Q: The target is a bacterial DUF4286 domain-containing protein: MATVLFMVKASIPKEKEEAFNRWYDEVHVPMFLQFNGAVSARRYKAILGEDKYQYLAMYELKDEATFQKLMDSDHFKALKADYDAKFGSVSERARVAYVQVFP

The starting binder is a nanobody: QLQLVETGGGLVKPGGSLRLSCVVSGFTVSSYVMAWVRQAPGKELEWVSSILSEPGWIYYEDSVKGRFTISTDNAKNTLYLQMSSLKPEDTAVYYCARAGFEPRPMGYWGQGTQVTVSS

Structure prediction before any mutation:
Amino acid sequence: MATVLFMVKASIPKEKEEAFNRWYDEVHVPMFLQFNGAVSARRYKAILGEDKYQYLAMYELKDEATFQKLMDSDHFKALKADYDAKFGSVSERARVAYVQVFP
Amino acid sequence: QLQLVETGGGLVKPGGSLRLSCVVSGFTVSSYVMAWVRQAPGKELEWVSSILSEPGWIYYEDSVKGRFTISTDNAKNTLYLQMSSLKPEDTAVYYCARAGFEPRPMGYWGQGTQVTVSS
Repeated sequence: MATVLFMVKASIPKEKEEAFNRWYDEVHVPMFLQFNGAVSARRYKAILGEDKYQYLAMYELKDEATFQKLMDSDHFKALKADYDAKFGSVSERARVAYVQVFP
Repeated sequence: QLQLVETGGGLVKPGGSLRLSCVVSGFTVSSYVMAWVRQAPGKELEWVSSILSEPGWIYYEDSVKGRFTISTDNAKNTLYLQMSSLKPEDTAVYYCARAGFEPRPMGYWGQGTQVTVSS
């Protein structure tokens, strides 16, 4: 079954970066992974180009139906609310999702 | 040293109740996603419930909703699982864990406490 890759790009000021990354790695990602049908999570830092967003969180969901359930869930609302409460005033995000077409 | 110590397991009849406790040292339970997981004989680990104390996010596996309640006592740095309406299929070793980068807790967990539900 084709998986879905849900990607969240984020900006963060340099002075907040250490606290942001620690919270993201130790709280936000583990919270995401508790959603039924979450397969994996990885975080990346930009290394090439000029991008407003220095960080990428890459989440894999088991299929498109699961991704739609996530988008409509109280779980996702809670993830967004926690982010907004802790870093919303200093961090901007962009979200995209892709369905697997190969293999 | 990180340490998670589960207590409160035992033998209980169907329909009964138990409260599991997990005393944590080495980190603050309110700062992390905490979880209960269980393993029945011959089966893989099964996630049961997770909590992030602030802002108060709680999530349960479908089969335990309405019967189990996860909570923390932050002053005692302790995680709880109140289990009621217990069924034979709840028989397992129950582990307290700090959630990691996997869908099931793969980071830090304790030695577990045995729960047996039988007539």

A: All structures and binding outcomes here are computed predictions, not measurements.

Q: Numbering each chain sequentially, what does Y32F/V33A/S50G do to the binder?

A: Predicted affinity is lower, so the starting design remains the parent sequence. In its CDR1, Tyr32 hydrogen-bonds to target Glu26, and Val33 rests against target Pro30 and Met31. In CDR2, Ser50 hydrogen-bonds to target Gln34. The replacements remove both hydroxyls and shrink the valine, but the variant has no reliable pose, and their effects cannot be separated.

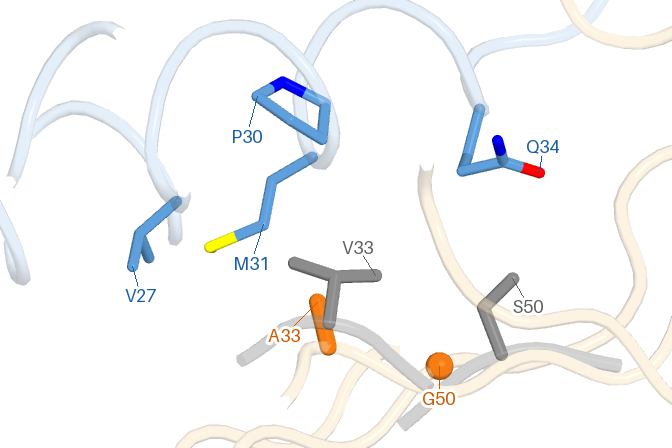
V33A/S50G is shown with old side chains in gray, new in orange, and target Val27, Pro30, Met31 and Gln34 in blue. The close-ups each come from a single predicted structure, whose polar contacts are dashed; the discussion ignores those that don't recur across predictions.

Q: What about W57F, in CDR2?

A: It is predicted to impair binding. Binder Trp57 lies against target Met31, Gln34 and His75, all in helices. A smaller ring may not span that surface, though the variant's placement is uncertain.

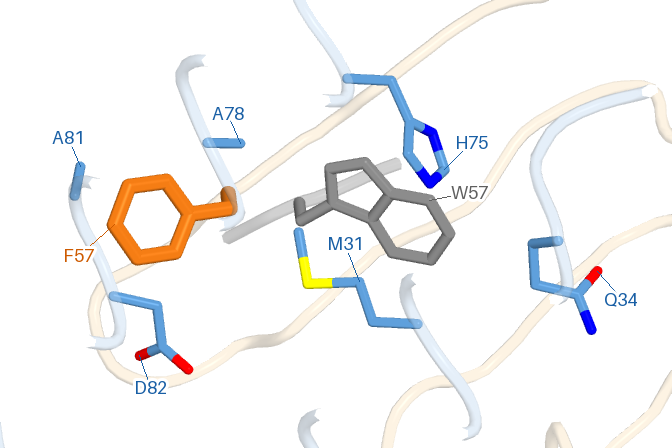
W57F is shown with target Met31, Gln34, His75 and Ala78.

Q: And F101A, in CDR3?

A: This is a predicted gain, and it enters the parent sequence. Binder Phe101 sits against target Asp25, whereas alanine only grazes target Leu33. Removing a hydrophobic ring from beside a carboxylate may help, even though binder framework residue Trp47 loses its hydrogen bond to target Gln34.

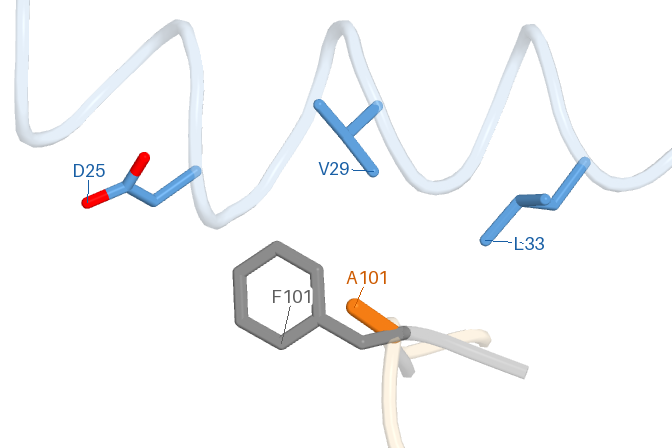
F101A appears beside target Asp25, Val29 and Leu33.

Q: How does Y32N/P55Q/A101V fare?

A: Predicted affinity is much lower. In the parent sequence, Tyr32 hydrogen-bonds to target Glu26, Pro55 in CDR2 meets target Asp82, and Ala101 brushes target Leu33. With all three loops altered and no dependable pose, no single replacement can be blamed.

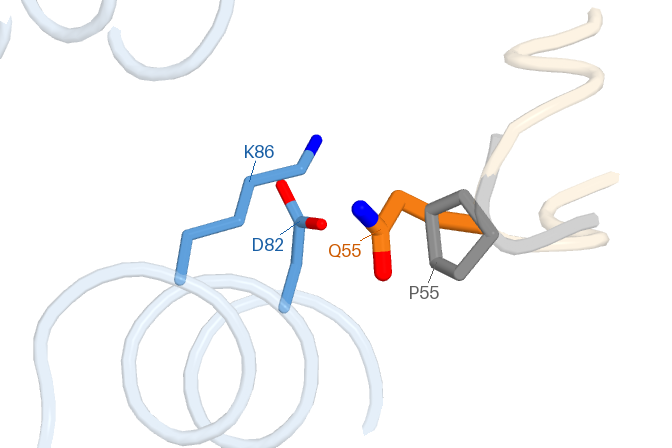
P55Q is overlaid on the earlier design's pose, with target Asp82 and Lys86.

Q: What comes of Y32H/V33Y/W57A?

A: A large predicted loss. The parent sequence has Tyr32 against target Glu26, Val33 against target Pro30, Met31 and Gln34, and Trp57 across target Met31, Gln34, His75 and Ala78. Tyrosine could crowd position 33 while alanine leaves a gap at 57, but there is no trustworthy pose to confirm either.

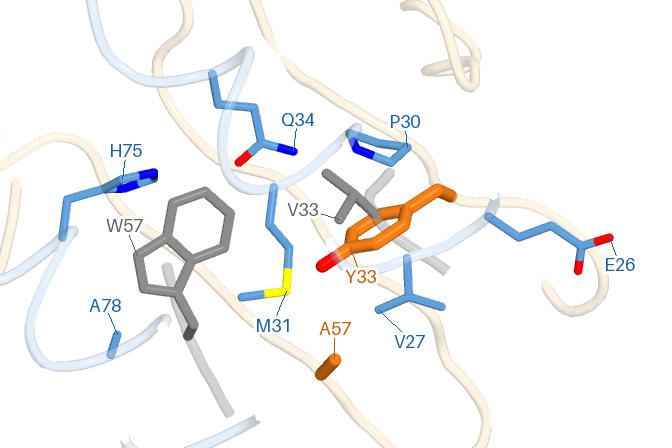
V33Y/W57A is shown with target Pro30, Met31, Gln34, His75 and Ala78.

Q: What happens with W57Y?

A: Predicted affinity is lower. Binder Tyr57 keeps tryptophan's contacts with target Met31, His75 and Ala78 and adds a hydrogen bond to that histidine, but leaves target Gln34. Binder Trp47 regains its bond to that glutamine. Since phenylalanine also falls short, broad ring coverage seems to matter more than added hydrogen bonds.

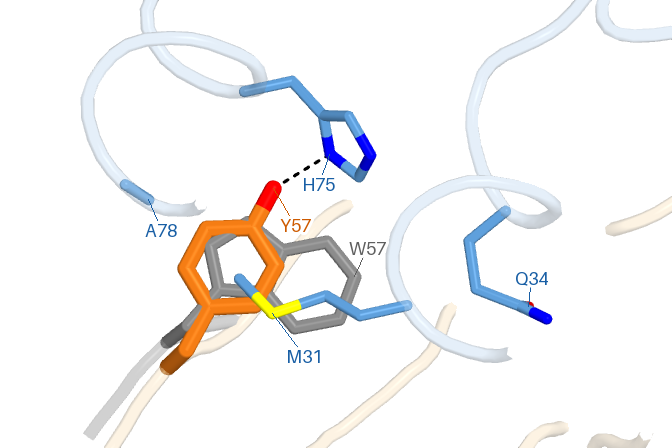
W57Y appears among target Met31, Gln34, His75 and Ala78.

Q: And R98K, in CDR3?

A: Predicted binding is essentially unchanged, and Arg98 stays in the parent sequence. Neither cationic side chain touches the target consistently. Binder Pro103 picks up a contact with target Leu33, without evident benefit.

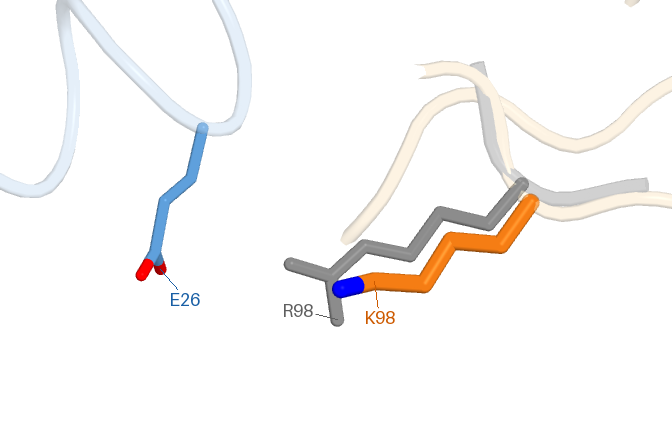
R98K is shown with target Glu26.

Q: What does V33I do?

A: It brings a predicted loss. Binder Val33 fits against target Pro30, Met31 and Gln34, where even one more carbon may be too much. That is an inference, since the isoleucine variant cannot be placed reliably.

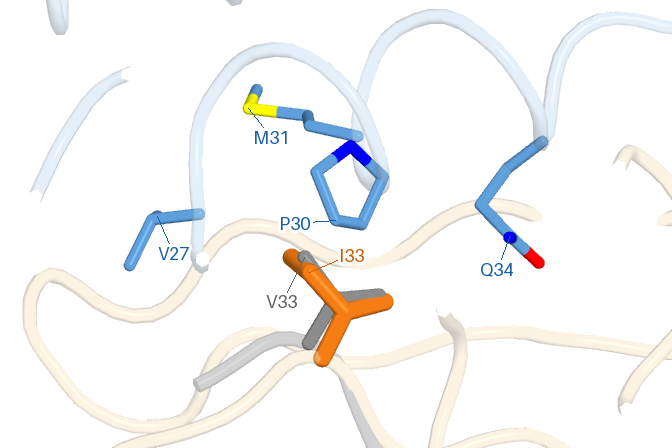
V33I appears beside target Val27, Pro30, Met31 and Gln34.

Q: How about E54S, in CDR2?

A: Predicted affinity is about the same, and the parent sequence keeps Glu54. Glutamate and serine both merely skim target Asp82 and Lys86, so the charge seems to contribute little in this arrangement.

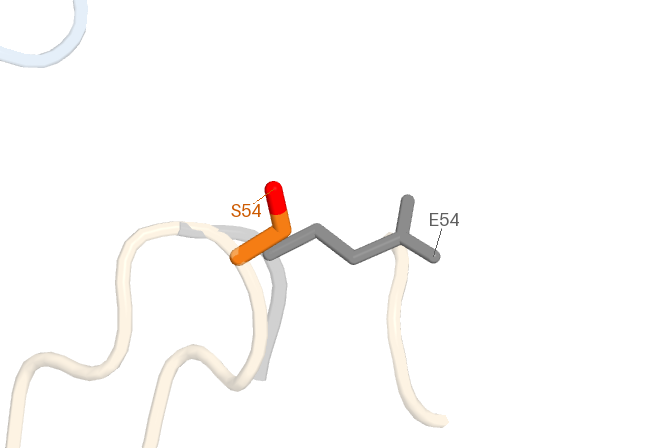
E54S is shown with no target residue near enough to draw.

Q: How does the round with L52I/W57Y/A99R go?

A: It is predicted to impair binding severely, with no reliable pose. In the parent sequence, Leu52 contacts target Val27, Trp57 covers its helical patch, and Ala99 in CDR3 lightly touches target Pro30 and Gln34. W57Y alone costs less, which suggests further harm from altered branching at 52, a bulky charge at 99, or both.

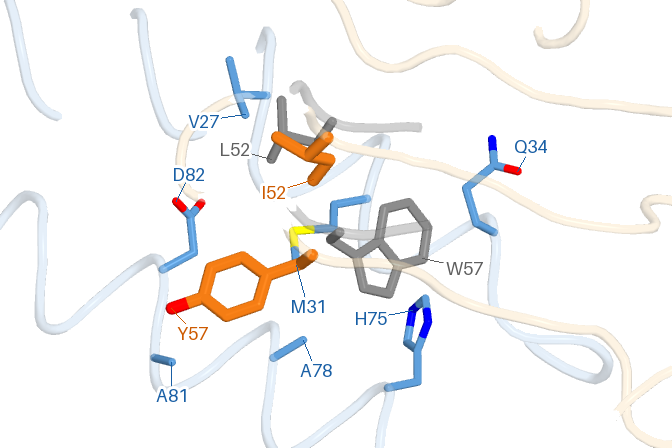
L52I/W57Y is shown with target Val27, Met31, Gln34, His75 and Ala78.

Q: And P55V?

A: Predicted affinity is much higher, making this the parent sequence. Valine sits against target Asp82 just as proline does, but neighboring binder Glu54 now forms a salt bridge with target Lys86. Releasing proline's backbone constraint may let the loop bring those charges together.

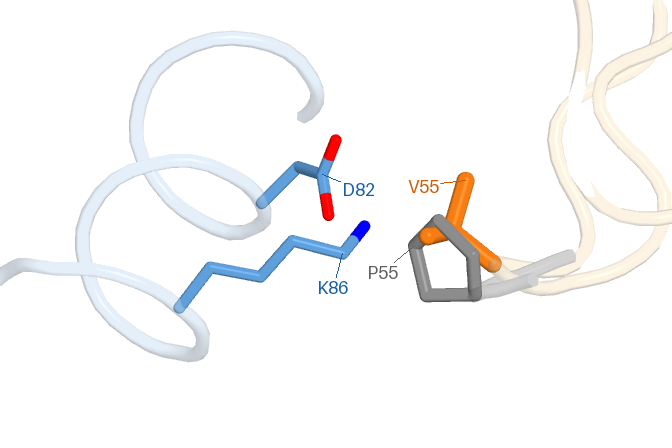
P55V appears beside target Asp82 and Lys86.

Q: What follows from I58T/P103Y/P105G?

A: A large predicted gain, and all three replacements carry forward. In CDR3, Tyr103 lies against target Ala38, whereas Pro103 meets target Val39. Binder positions 58 and 105 make no lasting contact before or after. Elsewhere, binder Tyr59 gains contact with target Phe35 and a hydrogen bond to the backbone of target Asn36, while binder Arg104 forms a backbone-to-backbone hydrogen bond with target Leu33. The binder may settle better along this target loop, but the round does not isolate any one replacement.

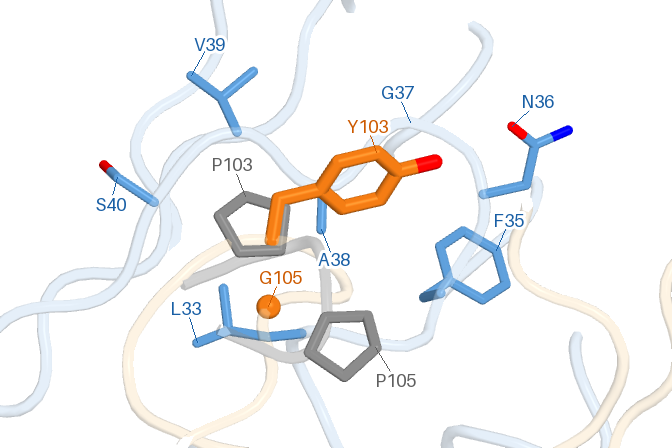
P103Y/P105G is shown with target Leu33, Phe35, Asn36, Ala38 and Val39.

Q: What about G100L, in CDR3?

A: Predicted affinity is much lower. Like glycine, leucine only grazes target Pro30 and Leu33. Binder Ala101 gains contact with target Val29, but binder Tyr103 leaves target Ala38, and binder Arg104 loses its hydrogen bonds to the target backbone at Leu33 and Gln34. Glycine probably permits a loop shape that leucine disfavors.

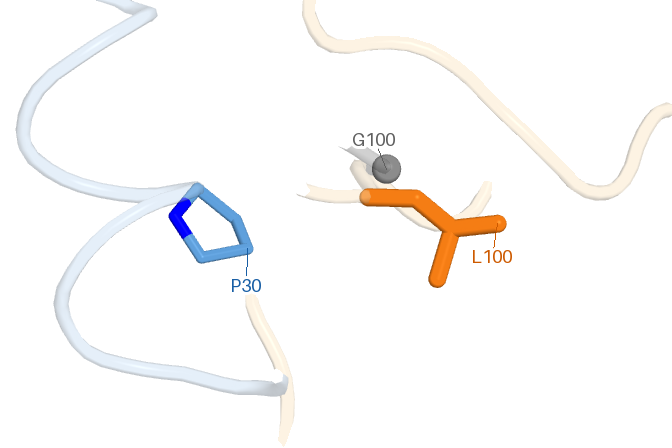
G100L appears beside target Pro30.

Q: How does Y103I compare with the parent sequence?

A: The predicted loss is large. Tyrosine reaches target Ala38, while isoleucine finds no stable contact. Binder Arg104 also loses its bonds to the target backbone and its packing against target Gln34. Hydrophobicity alone appears insufficient at this position.

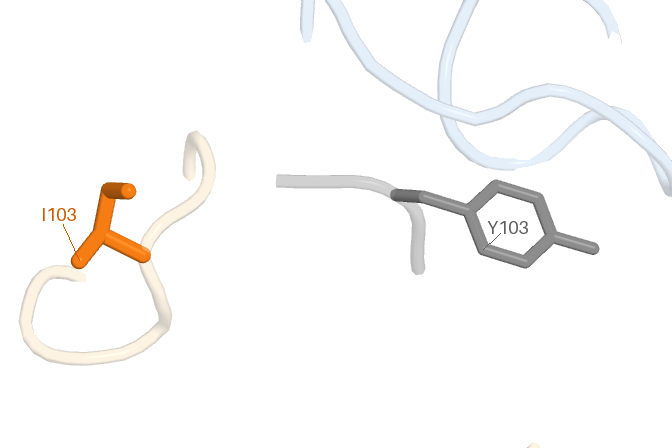
Y103I is shown with the old binder overlaid on the new pose and no target residue near enough to draw.

Q: And E54R?

A: It is predicted to impair binding sharply. Binder Glu54 pairs with target Lys86, whereas arginine pairs with target Asp82. The salt bridges are apparently not interchangeable, perhaps because arginine brings positive charge near the lysine. The neutral serine result comes from a parent sequence that lacks the glutamate's bridge.

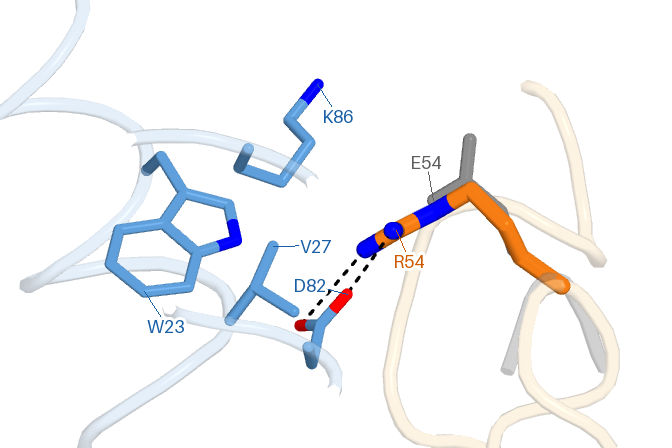
E54R appears with target Trp23, Val27, Asp82 and Lys86.

Q: What does Y103R do?

A: Predicted affinity is lower. Arginine trades tyrosine's packing against target Ala38 for hydrogen bonds to that residue's backbone and to target Asn36. As with isoleucine, binder Arg104 loses its backbone bond to target Leu33, suggesting that the aromatic ring helps hold CDR3 in place.

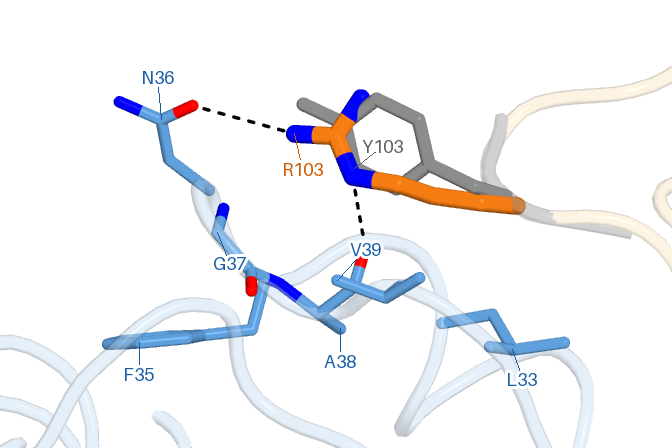
Y103R is shown with target Leu33, Asn36, Ala38 and Val39.

Q: Which design ranks best overall?

A: The one carrying P55V/I58T/F101A/P103Y/P105G, with a confidently modelled interface and much higher predicted affinity than the start: QLQLVETGGGLVKPGGSLRLSCVVSGFTVSSYVMAWVRQAPGKELEWVSSILSEVGWTYYEDSVKGRFTISTDNAKNTLYLQMSSLKPEDTAVYYCARAGAEYRGMGYWGQGTQVTVSS

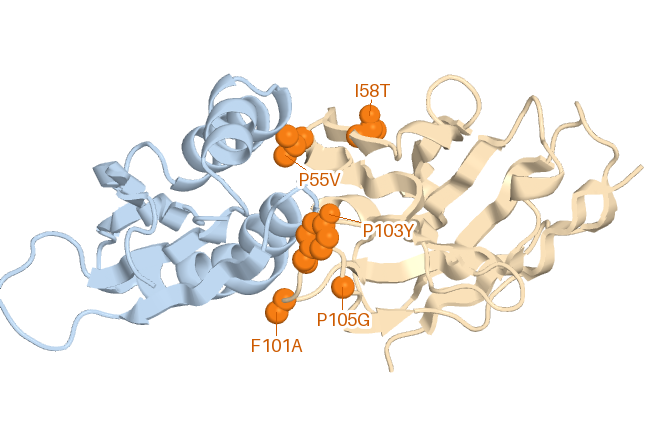
The whole final complex shows the target in pale blue and the binder in pale orange, with side chains that differ from the start as orange spheres.

Q: What does this target want from a binder?

A: The predictions favor a close fit around target Met31 and Gln34, with a compact Val33, a broad Trp57 and a hydrogen-bonding Ser50 on the binder. Binder Tyr32 and Leu52 cover target Val27, though they and Ser50 are never varied alone. Facing target Asp82 and Lys86, the preference is for valine at binder position 55 beside an acidic Glu54. Along the target stretch from Leu33 to Ala38, it is for aromatic binder residues Tyr59 and Tyr103, with a flexible Gly100 apparently letting Arg104 bond to the target backbone.

On the binder, the predictions disfavor extra bulk at 33 or 100, phenylalanine at 101, smaller rings at 57, arginine at 54, and isoleucine or arginine at 103. In these models, a new polar contact does not by itself make up for disturbing an existing fit.